# Reshaping a minibinder against a Bacteroidota deoxynucleoside kinase domain

The target is a deoxynucleoside kinase domain-containing protein from Bacteroidota; the sequence used may represent a single domain.

Target sequence: MYPKHIAIAGNIGAGKTRLTGELSVALGWEASLEEPEKNAFTELFYADMQRWGFTMQISFLYSRIKKLKEIRLGKQSVVQDRTLYEDIYVFAQNLRNMGLMLPQEYDCYKNLFLEVHSVVKPPDLLIYLRAPVDVLLGRIRRRNRPFEEGVQPEYLAHLNVLYEEWIAQYELGPVMICEVNSVGYMDAQEEIAEVVAGVMEHLS

Starting binder sequence: MKSLIRKRFERYVKEEGDKLNPREKNIVKGYSRLQQDEDDEELEATIDRILSNPAVPEEVKKFIRRFFFGED

In silico complex, binder last:
């Protein structure tokens, strides 16, 4: 029996960290958390996106590579919060689209991503948390992280478009889409039951 | 003020943490992470949903009941 790797993708405020924790408890699997508040560049980026956009993207990619290495070398099944595919297809792409990353910086980042992608194994299951912008913003405001106070609906909307484009093209393995339609901490008990059941079905 | 469940959790980790197998350690770490983002009522609701979910492995449920609620 080989360890399994589930990855959870979703926009800012979609509930990835909570679902990662819930699945870790329900399955007894190791959690690999993004923890953006512990990244040295997160606050700098939200204060000056043009100055820090490329640097923050490199910092997150580095952290992602370390976590993927740990997953590959580890002996346990893992639930991972966020993916390297989001780093390139959503976040870096958005910074380029907004003029917050030079074409040369984006090309460098993309080439680095392609080298990493050629040597990593994709997750056994990708869970995508889909949520409308107003739900995302409401969740962000309720959890009240200081570095997220400036997050605007337009920024979330740009990311949502890129998420939908990426998910529509994703061919690296099975995808389970979870609709998040409530600002509350939990939507419905049935949705969580379906997530755990779907995970067990995909991995059987 | 912390709930009895949180106090039992913290005591058990302090006293028995080194005796847990890897799966049990992951469950404990996952619960600890949920504590950072959830208040006591939310956390109890999350645990209740896990315990009532038929897809969750029974050995996980037995550990949660024993470890967090003092059953068996």
């Amino acid at each position: 029996m080989y360890p399994k790797h589930i990855a959870i993708a979703g926009n800012i405020g979609a509930g990835k960290t909570r679902l990662t924790g819930e699945l870790s408890v329900a399955l007894g699997w190791e959690a690999s958390l993004e923890e953006p508040e512990k990244n040295a560049f997160t606050e700098l980026f939200y204060a000056d996106m043009q100055r820090w956009g490329f640097t923050m993207q490199i910092s997150f990619l580095y952290s992602r590579i370390k976590k993927l290495k740990e997953i590959r070398l580890g002996k346990q099944s893992v639930v991972q919060d966020r993916t390297l595919y989001e780093d390139i297809y959503v976040f870096a792409q958005n910074l380029r689209n907004m003029g917050l990353m030079l074409p040369q910086e984006y090309d460098c980042y993309k080439n680095l991503f392609l080298e990493v992608h050629s040597v990593v194994k994709p997750p056994d299951l990708l869970i995508y948390l889909r949520a409308p912008v107003d739900v995302l913003l409401g969740r962000i405001r309720r959890r009240n992280r200081p570095f997220e106070e400036g997050v605007q609906p337009e920024y979330l909307a740009h990311l949502n478009v890129l998420y939908e484009e990426w998910i529509a093209q994703y061919e690296l393995g099975p995808v389970m889409i979870c609709e998040v339609n409530s600002v509350g901490y939990m939507d419905a008990q049935e949705e969580i039951a379906e997530v755990v059941a779907g995970v067990m079905e995909h991995l059987s | 003020m912390k709930s009895l469940i949180r106090k039992r959790f913290e005591r058990y980790v302090k006293e028995e943490g080194d005796k847990l197998n890897p799966r049990e350690k992951n469950i404990v770490k996952g619960y600890s992470r949920l504590q950072q983002d959830e208040d006591d009522e939310e956390l109890e609701a999350t645990i209740d949903r896990i315990l009532s979910n038929p897809a969750v492995p029974e050995e996980v449920k037995k550990f949660i009941r024993r470890f967090f609620f003092g059953e068996d």

The site centres on the target helix spanning T17 to L27, where charged R18 and E22 adjoin small or nonpolar G21, V25 and A26. The following loop and strand, target R142 and R145, and a helix bearing target Y185 and Q189 flank it. Below, residues belong to the 72-residue binder unless assigned to the target. All structures are modelled, so every effect on binding is a prediction rather than a measurement.

## 1. I27F/R33M/E42L

I27F/R33M/E42L ranks far worse than the starting design. Originally, I27 lies against target V25 and G28, R33 meets target L33, and E42 forms a salt bridge with target R142. Leucine cannot supply that bridge, but the mutant has no reliable placement from which to identify the cause.

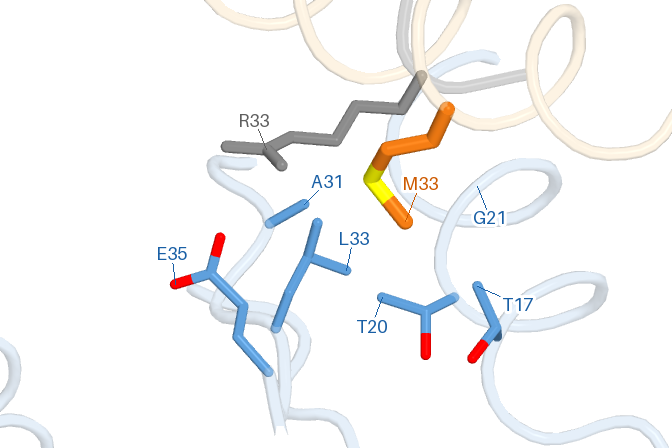
R33M near target T17, G21 and L33, with the old side chain gray, the new one orange and target residues blue. These views use one predicted model apiece and draw its polar contacts as dashes; some don't hold up in repeat predictions, and the text doesn't count them.

## 2. R23Y/E38D/N53Q/V60E

R23Y/E38D/N53Q/V60E is predicted to bind far worse than the start. The replaced residues contact target G28, R18, V196 and A26, respectively, and the new binding geometry is uncertain. Placing a charge where V60 covers nonpolar target A26 is one plausible cost.

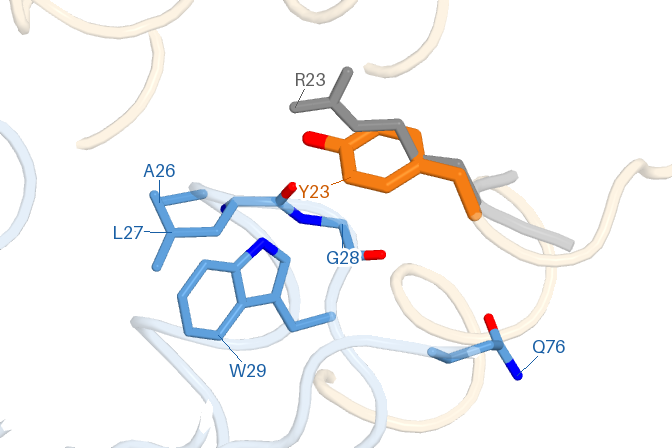
R23Y, overlaid on the earlier pose, near target L27, G28 and Q76.

## 3. R33Q/D37E

With R33Q/D37E the modelled interface improves, and this design becomes the running best. Q33 keeps the contact with target L33 and adds hydrogen bonds to the backbone of target T17 and G21. Whereas D37 only grazes target T17, E37 rests against target T17 and R18 and forms a salt bridge with target R145. Its extra methylene probably supplies the reach, although either mutation could account for the gain.

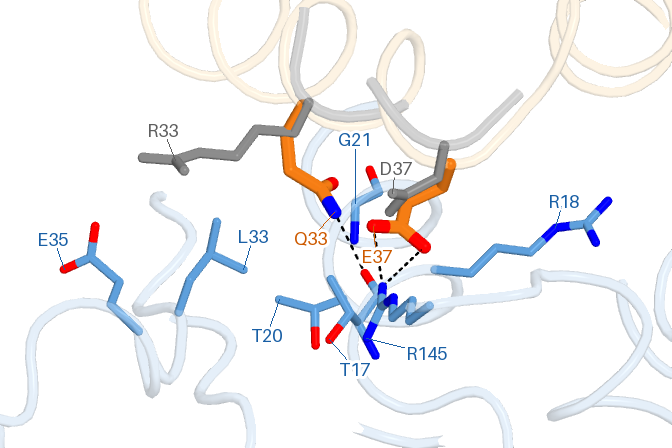
R33Q/D37E among target T17, R18, G21, L33 and R145.

## 4. E38D/T46G/R49Y/N53W

Predicted affinity is far lower for E38D/T46G/R49Y/N53W. D38 retains the salt bridge to target R18, and Y49 meets target Q189 and E190. W53 exchanges a hydrogen bond to the backbone of target A193 for broad packing. G46 gives up contact with target E22, and glycine may also destabilize the binder's third helix.

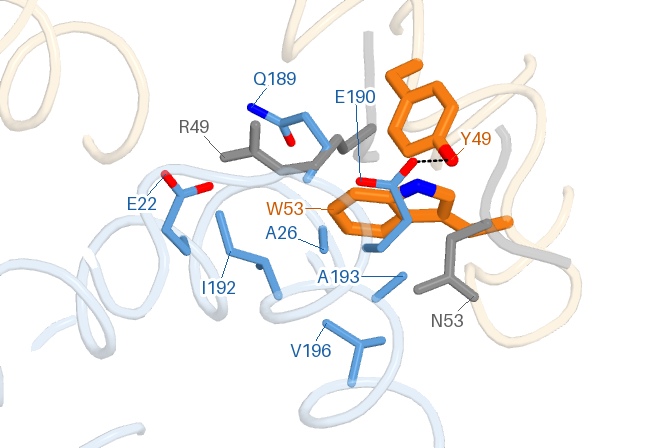
N53W and R49Y near target A26, Q189, E190, A193 and V196.

## 5. Q33N/E37S/A55L/I64A

Q33N/E37S/A55L/I64A ranks far below the running best. No dependable complex emerges. The shorter N33 and S37 may fail to reach the target backbone and target R145, while L55 adds bulk where alanine fits against target V196 and A197.

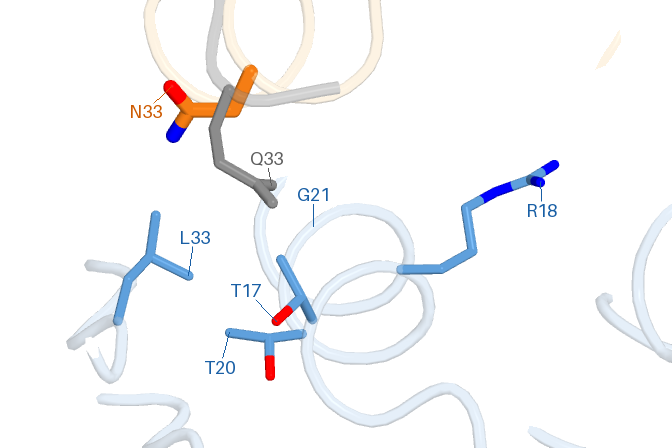
Q33N beside target T17, G21 and L33.

## 6. G30S/E42A/I50T

The modelled interface deteriorates sharply with G30S/E42A/I50T, leaving the binder's position unresolved. Serine may crowd the space between G30 and the target helix. Alanine removes the charge paired with target R142, and threonine introduces a hydroxyl where I50 covers target V25 and A26.

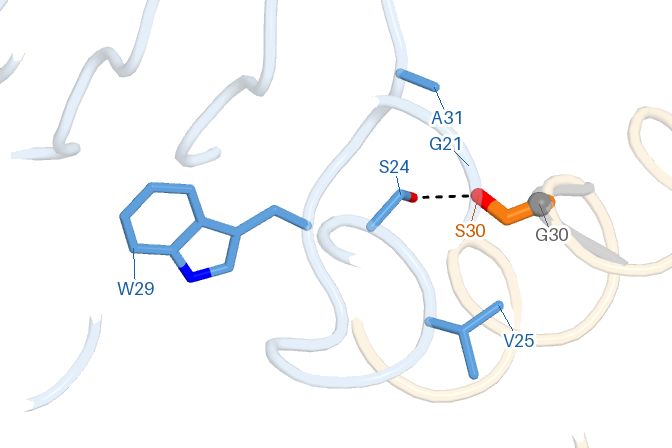
G30S facing target G21, S24 and V25.

## 7. R23M/E38R/R49G

R23M/E38R/R49G leaves predicted affinity essentially unchanged and is not retained. Reversing the charge at position 38 switches its salt bridge from target R18 to target E22 and adds a hydrogen bond to the backbone of target D187. M23 loses the hydrogen bond to target L27, and G49 scarcely reaches target Q189, so gains and losses may cancel.

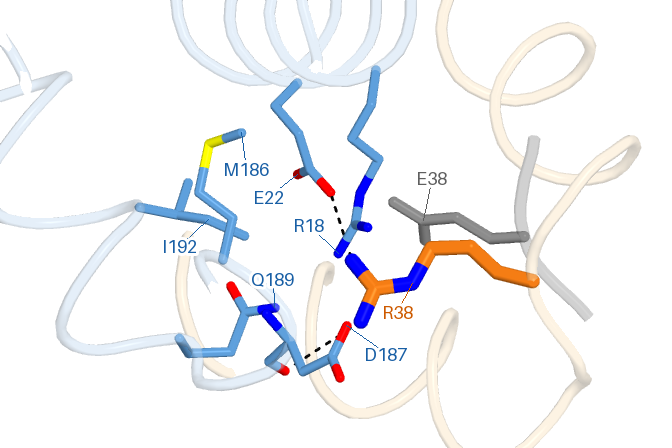
E38R near target R18, E22 and D187.

## 8. E37A/E42K

E37A/E42K is predicted to bind far worse. The mutant cannot be placed reliably, but both replaced glutamates pair with arginines, target R145 and R142. Removing one negative charge and reversing the other probably suits this basic patch poorly.

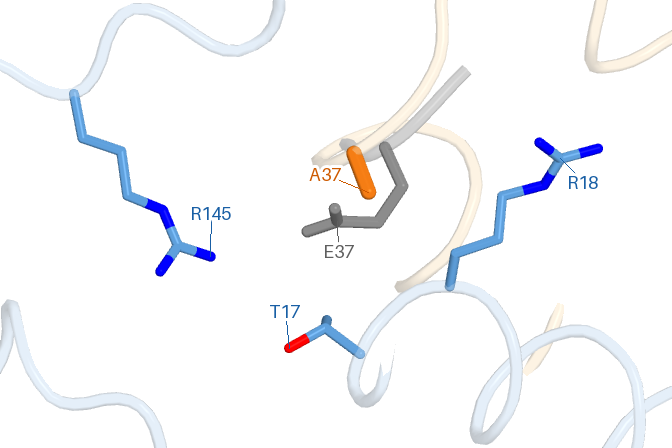
E37A beside target T17, R18 and R145.

## 9. L34F/I47L/R49L

L34F/I47L/R49L ranks far worse, and its contacts cannot be established. In the running best, L34 fits against target R18, G21 and E22, where an aromatic ring may be too bulky. The mutations near target V25 and Q189 could also contribute.

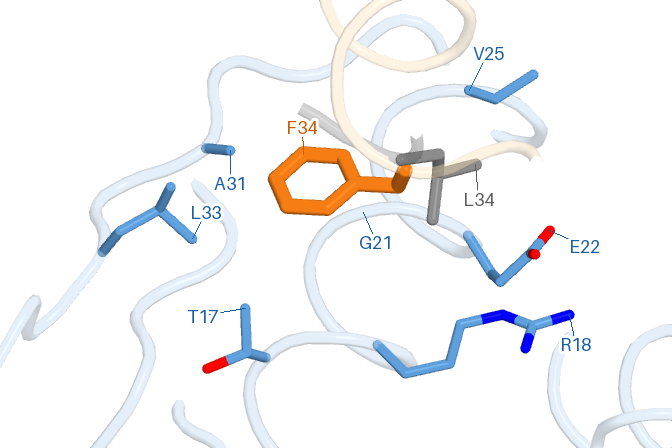
L34F facing target R18, G21, E22 and V25.

## 10. Q33M/T46R/I50V

For Q33M/T46R/I50V, predicted affinity is much lower. M33 replaces hydrogen bonds with packing around target T17 and G21. R46 forms a salt bridge with target E22 but approaches the like charge of target R18, while the smaller V50 loses target V25 and only brushes target A26. Repulsion and thinner hydrophobic cover are both possible causes.

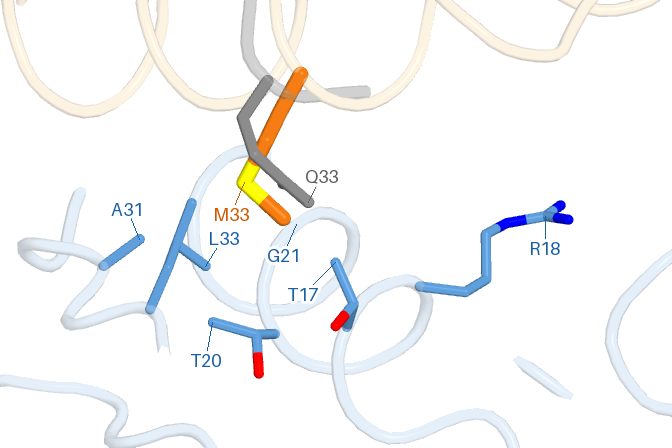
Q33M near target T17, T20, G21 and L33.

## 11. F9A/P22E/Q33I/E38N

F9A/P22E/Q33I/E38N is predicted to bind better and becomes the running best. I33 trades glutamine's hydrogen bonds for nonpolar contact with target T17 and G21, still touching target L33. N38 replaces the salt bridge to target R18 with a hydrogen bond, which may help by removing a negative charge beside target E22.

Positions 9 and 22 make little or no contact. Elsewhere, K29 gains a hydrogen bond to the backbone of target A31, R49 pairs with target E22, and I64 meets target V25. No single mutation can be credited.

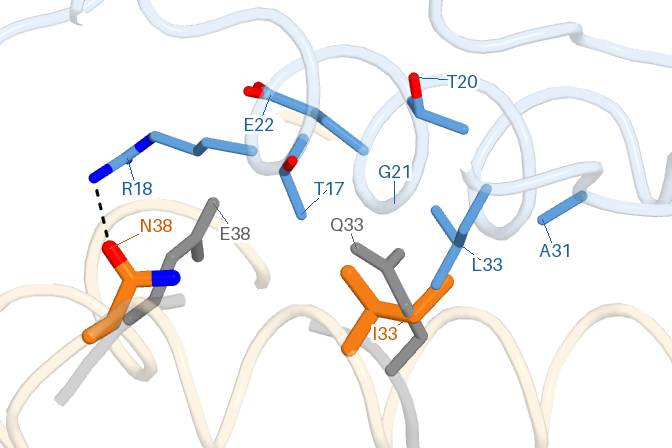
Q33I/E38N among target T17, R18, G21, E22 and L33.

## 12. R23W/N26L/I33S

R23W/N26L/I33S ranks far worse and yields no trustworthy arrangement. Leucine cannot reproduce the side-chain hydrogen bonds from N26 to target Q76 and the backbone of target G28. Their loss may matter, as may replacing R23 beside target L27 or shrinking the nonpolar surface of I33.

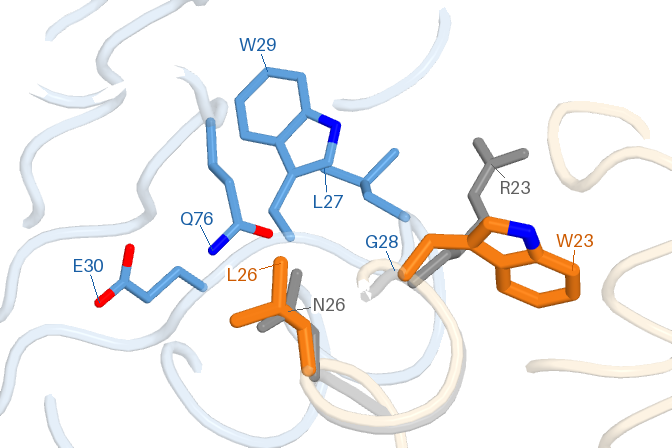
N26L and R23W, overlaid on the earlier pose, near target L27, G28, E30 and Q76.

## 13. K29L/E37N/I50F/I64S

With K29L/E37N/I50F/I64S, the modelled interface deteriorates. F50 keeps target V25 and A26 and extends to target E22, but positions 29, 37 and 64 all lose steady contact. The bridge from E42 to target R142 also disappears, and the added packing apparently does not compensate.

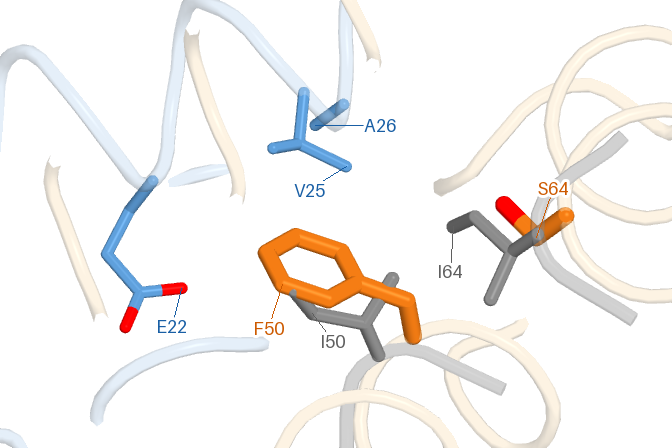
I50F/I64S near target E22, V25 and A26.

## 14. R23Q/T46I/R49D

Predicted affinity is higher for R23Q/T46I/R49D, which is carried forward as the running best. R49 pairs with target E22 but sits near positive target R18; D49 instead forms hydrogen bonds with target Y185 and Q189. I46 exchanges threonine's contacts with target R18 and E22 for packing against target Y185, and E42 gains a bridge to target R18.

Q23 stays against target G28 without arginine's hydrogen bond to target L27. Reduced repulsion and closer engagement of the tyrosine plausibly explain the combined result.

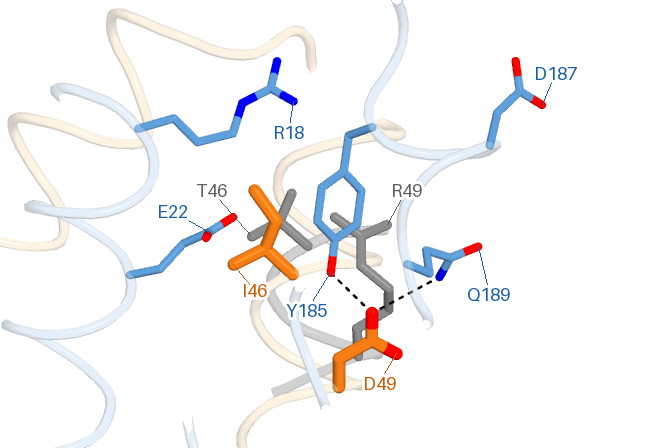
R49D and T46I among target R18, E22, Y185 and Q189.

## 15. K14R/E59P

K14R/E59P ranks about level with the running best and is not kept. Neither position steadily contacts the target, before or after. The bridge from E42 to target R18 and the hydrogen bond from D49 to target Q189 lapse, suggesting that neither is essential.

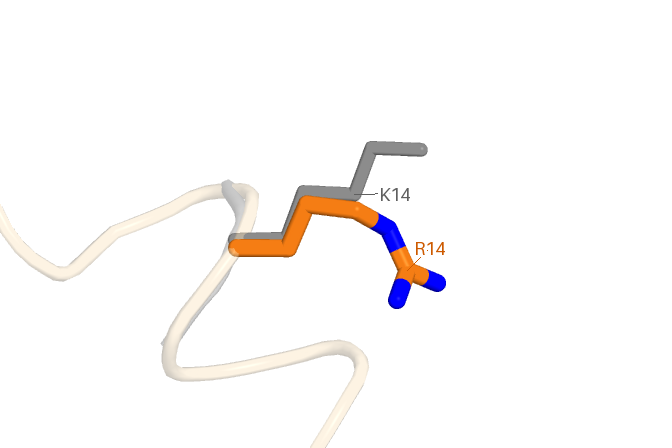
K14R, with no target residue close enough to draw.

## 16. Y31F/E37T/E42D/D49V

Y31F/E37T/E42D/D49V is predicted to bind much worse. T37 loses the bridge to target R145, and the shorter D42 keeps target R142 but loses target R18 and Y185. V49 substitutes packing for hydrogen bonds, while position 31 remains marginal. Erosion of the polar network is the likely explanation.

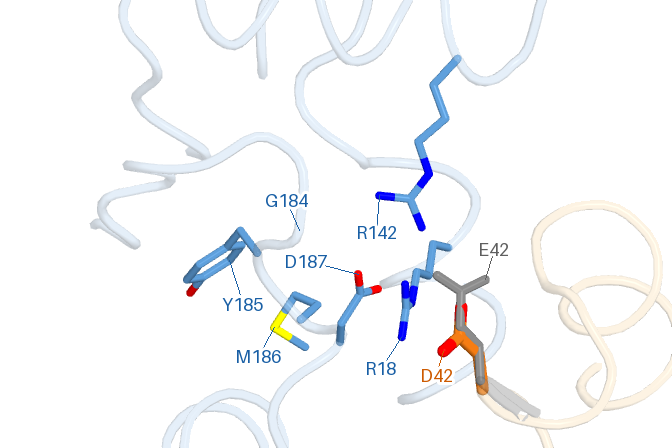
E42D near target R18, R142 and Y185.

## 17. I5V/S52A

I5V/S52A ranks worse. Neither position has a persistent target contact in either design. E42 loses its bridge to target R18, but that also happens without penalty in design 15, so the contacts do not explain the result.

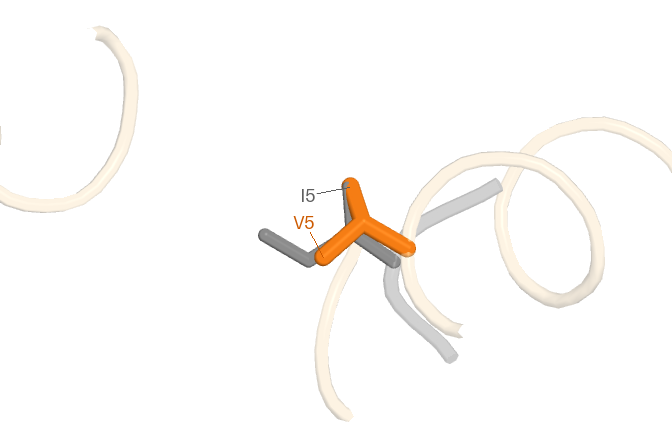
I5V, with no target residue within drawing distance.

## 18. V13M/I27V/Q35R

Predicted affinity stays about the same with V13M/I27V/Q35R, and the running best stands. V27 loses target G28 but keeps target V25, which appears sufficient. Positions 13 and 35 remain without steady contacts.

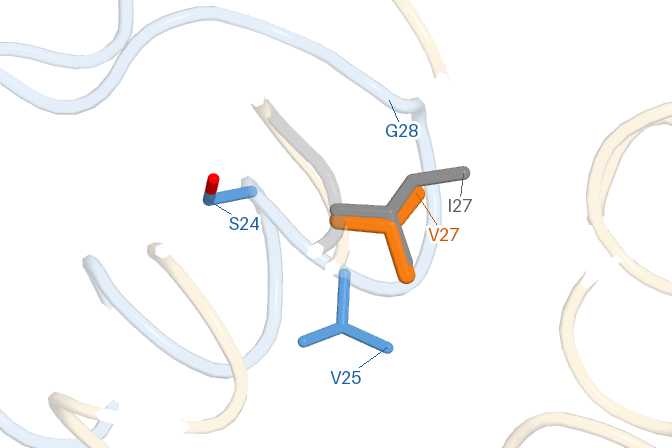
I27V beside target S24, V25 and G28.

## The resulting design and the target's preferences

Design 14 is the overall best and ranks far better than the start, with a confidently predicted interface. It accumulates F9A/P22E/R23Q/R33I/D37E/E38N/T46I/R49D from designs 3, 11 and 14.

Final binder sequence: MKSLIRKRAERYVKEEGDKLNEQEKNIVKGYSILQQENDDEELEAIIDDILSNPAVPEEVKKFIRRFFFGED

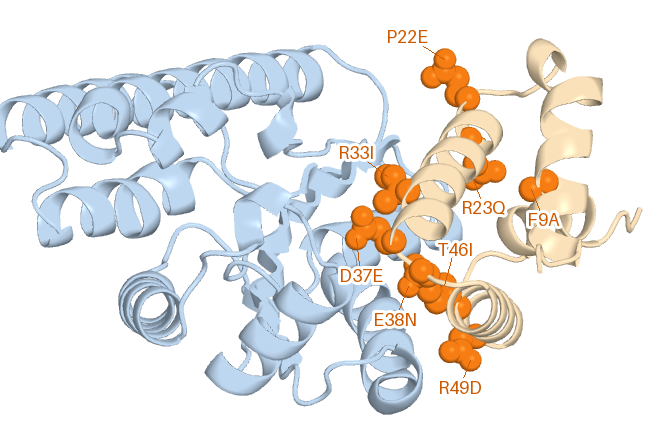
The final complex, with the target pale blue, the binder pale orange and side chains that differ from the start as orange spheres.

Because mutations always occur in groups, individual preferences remain inferences. The predictions favor aliphatic cover over the central target helix: I33 and L34 around target G21, and isoleucine or valine at 27, together with I50, V56, V60 and I64, around target V25 and A26. At one edge, N26 and K29 supply hydrogen bonds to the target backbone.

At the other edge, they favor glutamates at 37 and 42, long enough to engage target R145 and R142 and the surrounding surface. A neutral amide suits position 38, near oppositely charged target R18 and E22, while hydrophobic I46 and hydrogen-bonding D49 suit target Y185. The changes to avoid, on the evidence of lower-ranked designs, are shortening or neutralizing either glutamate, removing the N26 amide, enlarging G30 or L34, resizing I50, and placing polar side chains at 50, 60 or 64.